Target, an N-acetyltransferase: MISRLNKNEVDEIMRIWLDASMAAHDFIDKQYWIDKYEVVKNEYIPNSETFVYKDKNEIKGFISIINENFIGALFVDNKNQCEGIGSRLIDFVINKYNELSLTVYKDNLNAVDFYKKHNFKIISEDLDEDTNKVEFMMMRQRS

Starting antibody Fv, with heavy (HC) and light (LC) chains each numbered sequentially: VH: QVQLQESGPGLVKPSQTLSLTCSFSGFSLTRPFSAVGWIRQPSGKGLEWLAYIDWEDDKNYNPSLKSRLTISKDTSKNQVSLKITSVTAADTAVYFCARIKRFAFAYWGQGTLVTVSS VL: DIQMTQSTSSLSASVGDRVTITCRASQRVEPLLAWYQQKPGKAVKLLIYYASRLQSGVPSRFSGSGSGTDYTLTISSLQQEDFATYFCQQSRDDPYTFGQGTKLEIK

Predicted starting complex, target first:
């Protein structure tokens, strides 16, 4: 079941965000994600439209959309990986919004492959100054 | 650290060619999607994009000025050059070069004033 | 050409105020919209790229939002050093174009 984020669910998605970010980005110091926790919780999430995937009242993943066109976050709880939850979340927003874009680290190979499978194309790359790792800008346009 | 610096003649007479050079450090135009552009600002007025050149030597010009503009690069010297032919008083402005990154002008030079006066 | 319009040419605010500067595009530009800060005698500084992403080294009191044709730059708590002129710019289509600028004056 996919539904809008409730305010009392913010701490649970933040746990998912932190754990999944660190697991997916072993090429980035874990302290980077810990240092970003408060900005994500208090600034990015409140300014996003966030949808959660729940099963048996347990949040298993979420997707956050900025400005109706930018995927700010897509994360699945580490214990629920490989169950197609990511695809269900991305398909939900693909059907809701006409054009979507995102950034993803080049070295996050699984995420790059995931977005390519959902018809996102790399349109740019550059070094992220905060992490010193290359980031792709990817875009999908509904035909 | 990324730095860009413009150099130019300061004063140019009408009908002459204005030549500008951007010297930069801290990045290279050989990396994919790397680019450098030129922007100008007449006194008390807004910003006007002039041209950019990218890592593939693809050149893009403001259509309103394209017939007078030539942009080129020398990647071995970390330099980008802009020429503007047949200048008039309307070309009097501060000229900036800037590194294009993520489709934005991420790092700018301090600018160089060019005055067109007889 | 995509026209970028900043309808307010100047505004005044006090230190601590929340300030919003608006920018309208003549057609859709998302996500390729940027915001810049220009101070006299200093290099122009990129604040926001991709409409909402904060450039490295820019204080978190700056934020960008908007979609389609309407975009905003917000300063959540105005500081003394934020006195400047602010420009929006689109890079969705060539030629890249700038708004006319909004001068922010601090009382």
């Amino acid at each position: 079941m996919i539904s809008r984020l409730n305010k009392n669910e913010v701490d649970e998605i933040m746990r998912i965000w932190l754990d999944a970010s660190m697991a997916a980005h072993d090429f980035i110091d874990k302290q980077y994600w810990i240092d970003k926790y408060e900005v994500v919780k208090n600034e990015y999430i409140p300014n996003s439209e966030t949808f959660v995937y729940k099963d048996k009242n347990e949040i298993k993943g979420f997707i956050s959309i900025i400005n109706e066109n930018f995927i700010g976050a897509l994360f699945v709880d580490n214990k629920n990986q490989c169950e197609g939850i990511g695809s269900r979340l991305i398909d939900f927003v693909i059907n809701k919004y006409n054009e979507l874009s995102l950034t993803v680290y080049k070295d996050n190979l699984n995420a790059v492959d995931f977005y390519k499978k959902h018809n996102f194309k790399i349109i740019s790359e550059d070094l992220d100054e905060d992490t010193n790792k290359v980031e792709f800008m990817m875009m999908r346009q509904r035909s | 650290q990324v730095q860009l610096q413009e150099s130019g003649p300061g004063l140019v007479k009408p009908s002459q060619t204005l030549s500008l050079t951007c010297s930069f450090s801290g990045f290279s135009l050989t990396r994919p999607f790397s680019a450098v552009g030129w922007i100008r600002q007449p006194s008390g007025k807004g910003l006007e994009w002039l041209a950019y050149i990218d890592w593939e030597d693809d050149k893009n010009y403001n259509p309103s000025l394209k017939s007078r503009l030539t942009i080129s690069k020398d990647t071995s010297k970390n330099q980008v050059s802009l020429k503007i032919t047949s200048v008039t008083a309307a070309d009097t402005a501060v000229y900036f070069c800037a590194r294009i990154k993520r489709f934005a002008f991420a790092y700018w030079g301090q600018g160089t004033l060019v005055t067109v006066s007889s | 050409d995509i026209q970028m319009t900043q309808s307010t040419s100047s505004l005044s605010a006090s230190v601590g105020d929340r300030v919003t500067i608006t920018c309208r595009a003549s057609q859709r530009v998302e996500p390729l919209l940027a915001w810049y800060q220009q101070k006299p005698g200093k290099a122009v500084k990129l604040l926001i790229y991709y409409a909402s992403r904060l450039q490295s080294g820019v204080p978190s009191r700056f934020s960008g939002s908007g979609s389609g044709t309407d975009y905003t730059l917000t300063i959540s708590s105005l500081q003394q050093e934020d006195f400047a002129t602010y420009f929006c710019q689109q890079s969705r289509d060539d030629p890249y174009t700038f708004g006319q600028g909004t001068k922010l004056e601090i009382k």

All structures and effects described here are computational predictions, and none has been measured in the laboratory.

## Variant 1

HC F33->A + LC R53->N removes a ring lying against target I123, S124 and E125 and shortens an arginine that hydrogen-bonds to target T103. Taken together, the edits are predicted to strongly disfavor binding. No reliable pose emerges, so either lost interaction could be responsible. The starting design is retained.

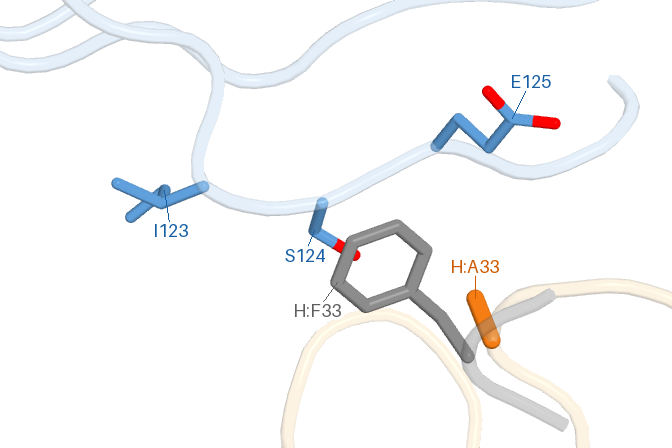
HC F33->A overlaid on the earlier pose near target I123, S124 and E125, with the old side chain gray, the new one orange and target residues blue. These views use one predicted model apiece and draw its polar contacts as dashes; the text goes by what most predictions agree on, which may be fewer bonds.

## Variant 2

HC R31->I + LC P95->T changes two loop residues without steady target contacts. Compared with the starting design, this variant shows a gain in predicted affinity and is carried forward. Neither new residue engages the target steadily, suggesting an indirect effect. Elsewhere, HC R102 meets target D126 and LC R53 meets target F70, while HC P32 loosens from target E125.

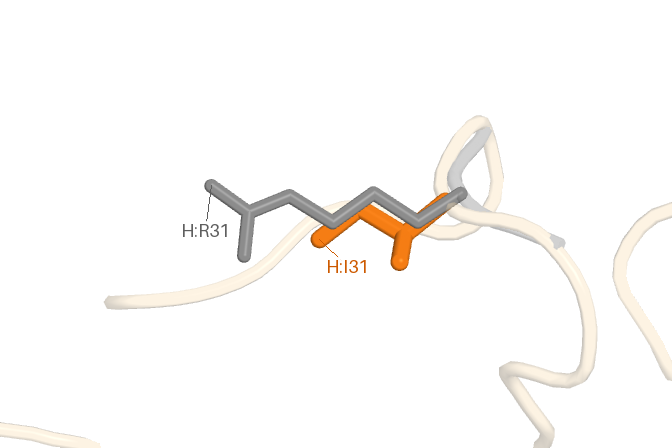
HC R31->I, with no target residue close enough to be drawn.

## Variant 3

HC P32->V + LC P31->I replaces two prolines, the first grazing target E125 and the second resting on target M137 and M139. If these edits are applied, binding is expected to stay about flat, and they are not kept. In a shifted pose, HC V32 reaches target L127, LC I31 retains both methionines, and HC R99 replaces HC K101 as the salt-bridge partner of target E129. The gains and losses may cancel.

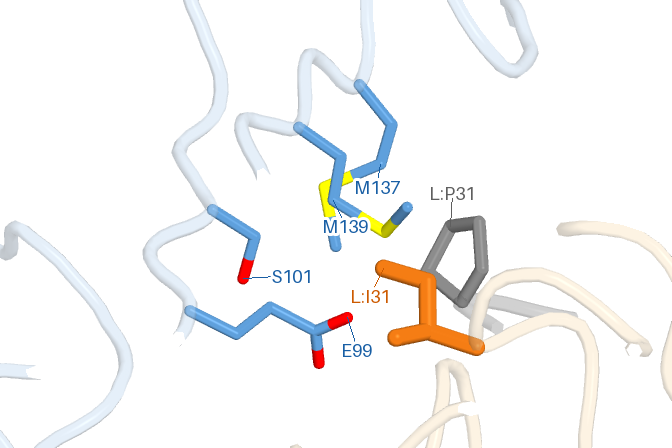
LC P31->I near target E99, S101, M137 and M139, with the old binder overlaid on the new pose.

## Variant 4

HC F33->G + LC P31->I + LC A51->R alters the ring against target S124 and E125, the proline against target M137 and M139, and an alanine brushing target N67. As a set, the edits appear to weaken predicted binding sharply and are discarded. The binder cannot be placed with confidence. Because LC I31 is tolerated in variant 3, loss of the ring or crowding by the arginine is the likelier cause.

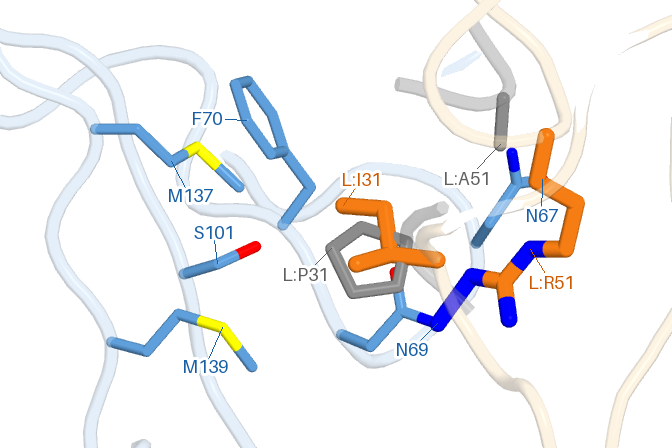
LC P31->I + LC A51->R near target N67, N69, F70, M137 and M139.

## Variant 5

LC Y50->L + LC R92->V replaces a tyrosine contacting target T103 and M137 and an arginine paired with target E99. Relative to the best design so far, the variant shows a large loss of predicted affinity and is dropped. No dependable pose is available. Leucine lacks the flat ring and valine cannot form a salt bridge, and either deficit may matter.

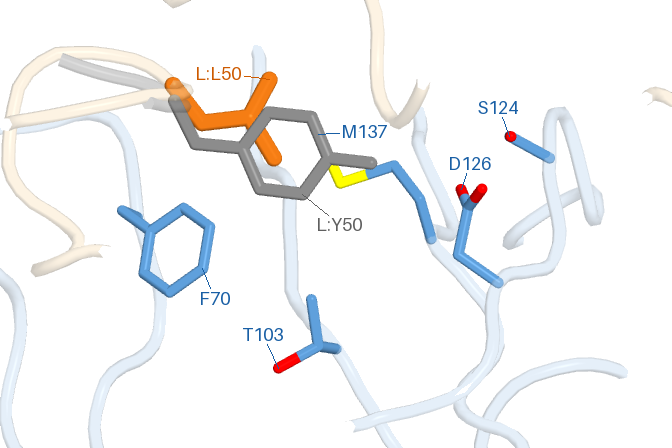
LC Y50->L overlaid on the earlier pose near target F70, T103, S124 and M137.

## Variant 6

HC K101->R + LC Y50->H changes a lysine that touches target D126, hydrogen-bonds to the target L127 backbone and pairs with target E129, along with the tyrosine on target T103 and M137. With these edits, binding is expected to fall steeply, and neither is kept. The pose is too uncertain to assign contacts. Although charge and aromaticity are conserved, side-chain shape may be important at one or both sites.

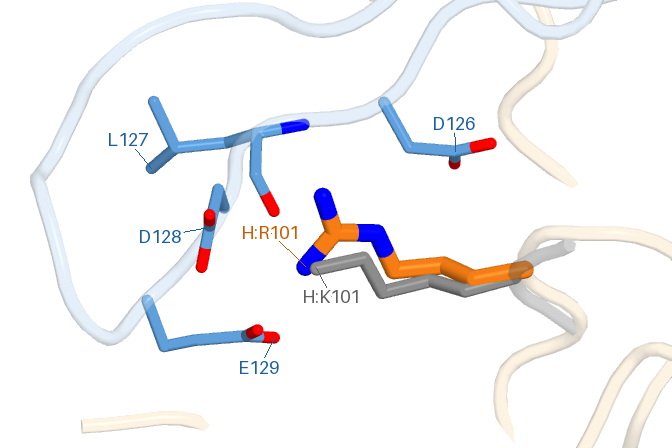
HC K101->R overlaid on the earlier pose near target D126, L127, D128 and E129.

## Variant 7

HC F33->L + LC P31->A trims the residues lying against target S124 and E125 and against target M137 and M139, respectively. Together, the edits are predicted to favor binding, giving a new best design so far.

The pose shifts, with HC L33 contacting target E125, D126 and V134 and LC A31 only skimming the methionines. LC E30 reaches target M139, and salt bridges form from HC R99 to target E129 and from HC K101 to target D126. HC K101 and R102 both release target E129, and HC R102 also loses its bond to the target L127 backbone. The smaller side chains may let the binder settle more favorably.

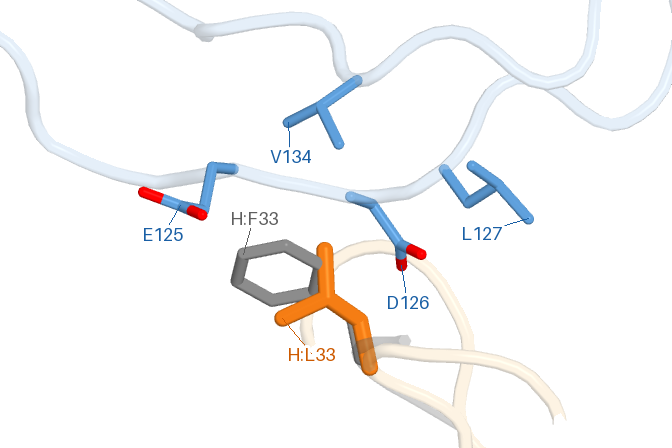
HC F33->L near target E125, D126, L127 and V134, with the old binder overlaid on the new pose.

## Variant 8

HC F103->K replaces a CDR-H3 ring that rests against target S124. Compared with the best design so far, the binder gains predicted affinity, and the edit is kept. The lysine touches the same serine, so contacts alone do not explain the gain. Its positive charge may complement the nearby acidic stretch containing target E125, D126 and E129.

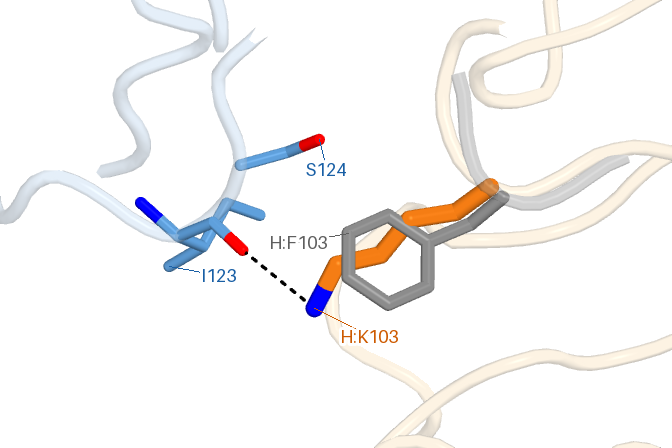
HC F103->K beside target I123 and S124.

## Variant 9

HC L33->Y + LC S52->M changes the leucine on target E125, D126 and V134 and a serine that touches target N67 and hydrogen-bonds to target N69. If both are applied, modelled binding stays roughly level, and they are not adopted. HC Y33 keeps the leucine's partners and adds a hydrogen bond to target E125. LC M52 trades the serine's polar contacts for target I66 and F70. The edits may each be neutral or may offset one another.

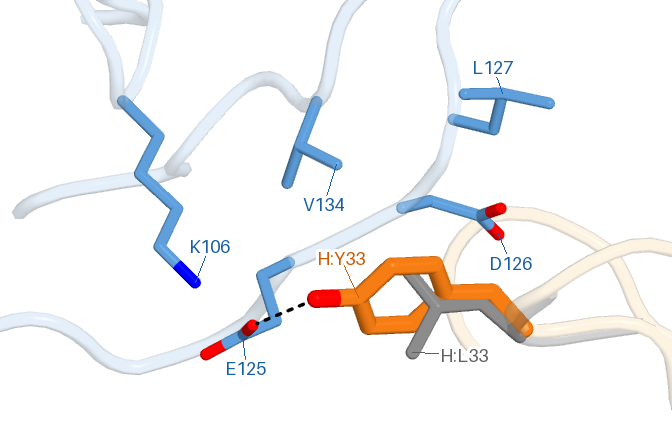
HC L33->Y near target K106, E125, D126, L127 and V134.

## Variant 10

HC L33->F + LC E30->W + LC A51->T alters the same leucine, a glutamate against target M139 and an alanine now without steady contact. In combination, the edits are predicted to favor binding, and all are carried forward.

HC F33 retains target E125, D126 and V134, LC W30 spans target I123 and M139, and LC T51 lightly touches target N69. HC R102 also gains a salt bridge to target E135. An indole plausibly suits the nonpolar isoleucine and methionine better than a carboxylate does, although its contribution is not isolated.

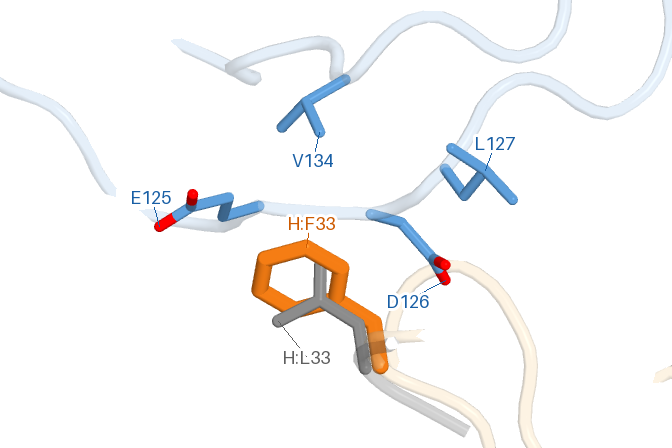
HC L33->F near target E125, D126, L127 and V134.

## Variant 11

HC K103->Y puts a ring in place of the lysine beside target S124. Against the best design so far, the variant loses predicted affinity, so the lysine stays. The tyrosine still touches target S124, and LC L32 gains contact with target M137. Since lysine outperforms both phenylalanine and tyrosine as a single change, charge or flexibility probably matters more here than aromatic surface.

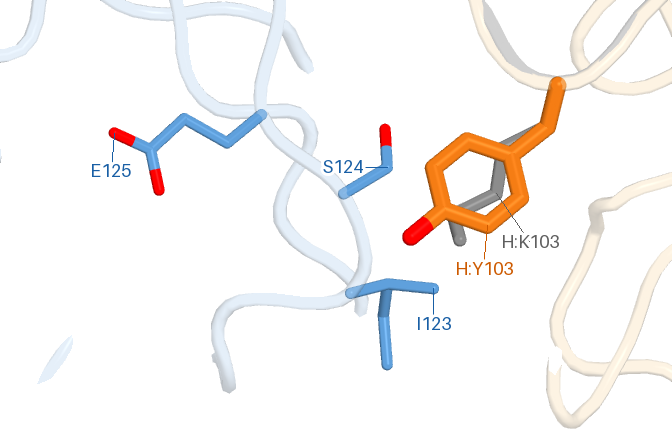
HC K103->Y beside target I123, S124 and E125.

## Variant 12

HC F33->I + HC R102->S replaces the ring on target E125, D126 and V134 and an arginine that lies along target D126 and pairs with target E135. With these edits, binding is expected to drop substantially, and they are rejected.

HC I33 keeps the ring's partners, and HC S102 hydrogen-bonds to target D126 but cannot maintain the salt bridge. HC K101 loses its bridge to target D126, while LC Y50 and S52 lose packing with target T103 and N67. Weaker charge pairing is a plausible cause, though isoleucine's branched shape may contribute.

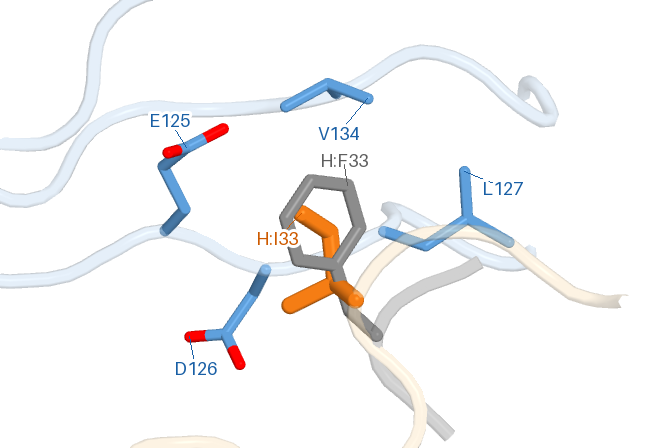
HC F33->I near target E125, D126, L127 and V134.

## Variant 13

LC A31->P + LC D93->N changes the alanine skimming target M137 and M139 and an aspartate with no steady contact. As a pair, the edits are predicted to strongly disfavor binding and are not kept. LC P31 presses against target I123 and M137, and LC W30 adds target N69, E99 and L100. However, LC Y50 loses target T103, and LC S52 loses target N67 and N69. Proline may reposition CDR-L1 at the expense of CDR-L2, but an effect of LC N93 cannot be excluded.

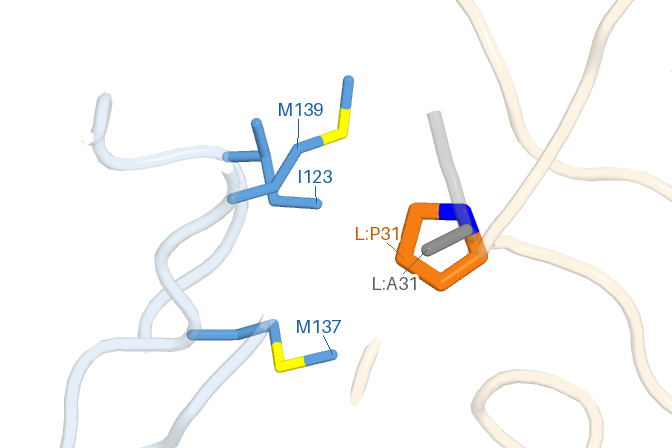
LC A31->P near target I123, M137 and M139.

## Variant 14

HC I31->R + HC F33->A + LC W30->E alters an isoleucine grazing target L127, the ring on target E125, D126 and V134, and the indole on target I123 and M139. Relative to the best design so far, predicted affinity is far lower, and the variant is dropped.

HC R31 hydrogen-bonds to target N132, but HC A33 retains only target D126 and LC E30 only target M139. The bridge from HC R102 to target E135 also disappears, as do LC contacts with target T103 and N67. Removing two large nonpolar side chains probably outweighs the new bond.

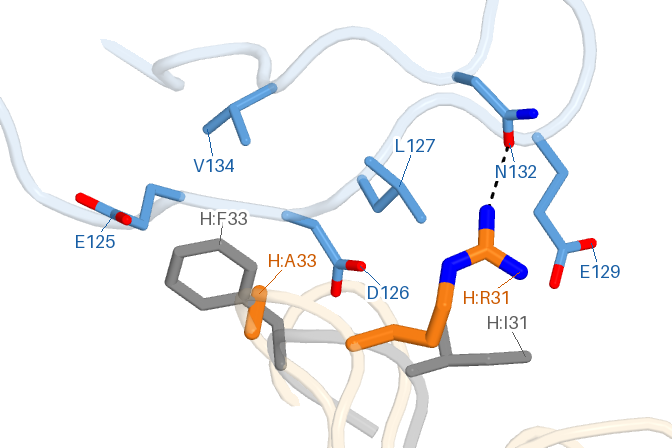
HC F33->A + HC I31->R near target E125, D126, L127, N132 and V134.

## Variant 15

LC Y50->F removes the hydroxyl from a tyrosine that contacts target T103, S124 and M137 and hydrogen-bonds to that serine. If this edit is applied, binding is predicted to go down, so the tyrosine is retained. LC F50 touches only target M137, suggesting that the hydroxyl both supplies a bond and helps seat the ring.

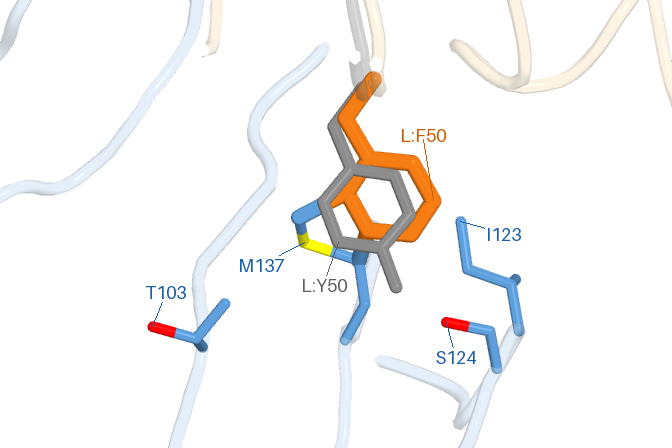
LC Y50->F near target T103, I123, S124 and M137.

## Final design and target preferences

The best design overall is variant 10, whose predicted binding is far better than that of the starting design and whose interface is modelled with confidence. It carries HC R31->I + HC F103->K + LC E30->W + LC P31->A + LC A51->T + LC P95->T.

Final sequence: VH: QVQLQESGPGLVKPSQTLSLTCSFSGFSLTIPFSAVGWIRQPSGKGLEWLAYIDWEDDKNYNPSLKSRLTISKDTSKNQVSLKITSVTAADTAVYFCARIKRKAFAYWGQGTLVTVSS VL: DIQMTQSTSSLSASVGDRVTITCRASQRVWALLAWYQQKPGKAVKLLIYYTSRLQSGVPSRFSGSGSGTDYTLTISSLQQEDFATYFCQQSRDDTYTFGQGTKLEIK

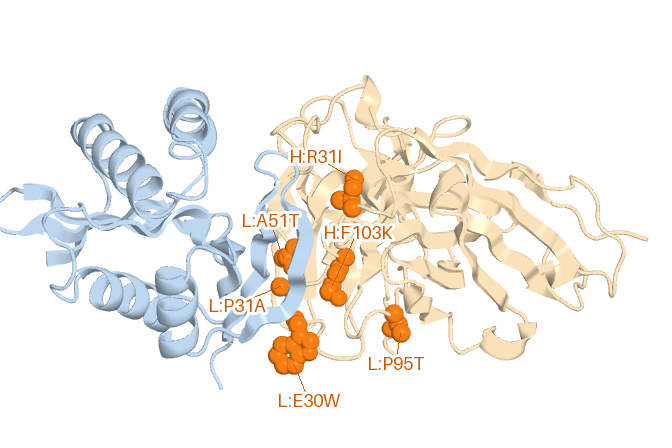
The final complex, with the target pale blue, the binder pale orange and side chains that differ from the start shown as orange spheres.

The predictions favor a positively charged CDR-H3 facing the target's acidic residues, with HC R99, K101 and R102 pairing with target E129, D126 and E135, respectively. Lysine is preferred to an aromatic ring at HC 103. HC 33 appears to need a bulky side chain, such as phenylalanine, leucine or tyrosine, against target E125, D126 and V134.

On the LC, the favored arrangement places W30 over target I123 and M139, next to a small residue at position 31. LC 50 favors tyrosine, with its ring on target M137 and its hydroxyl bonded to target S124. Supporting polar contacts link LC R28 to target E99 and Q141 and LC S52 to target N69.

The predictions argue directly against removing the LC Y50 hydroxyl or replacing HC K103 with a ring. They also disfavor alanine or glycine at HC 33, leucine or histidine at LC 50, a return to proline at LC 31, and the replacements tried for HC K101 and R102, although these are tested only alongside other edits.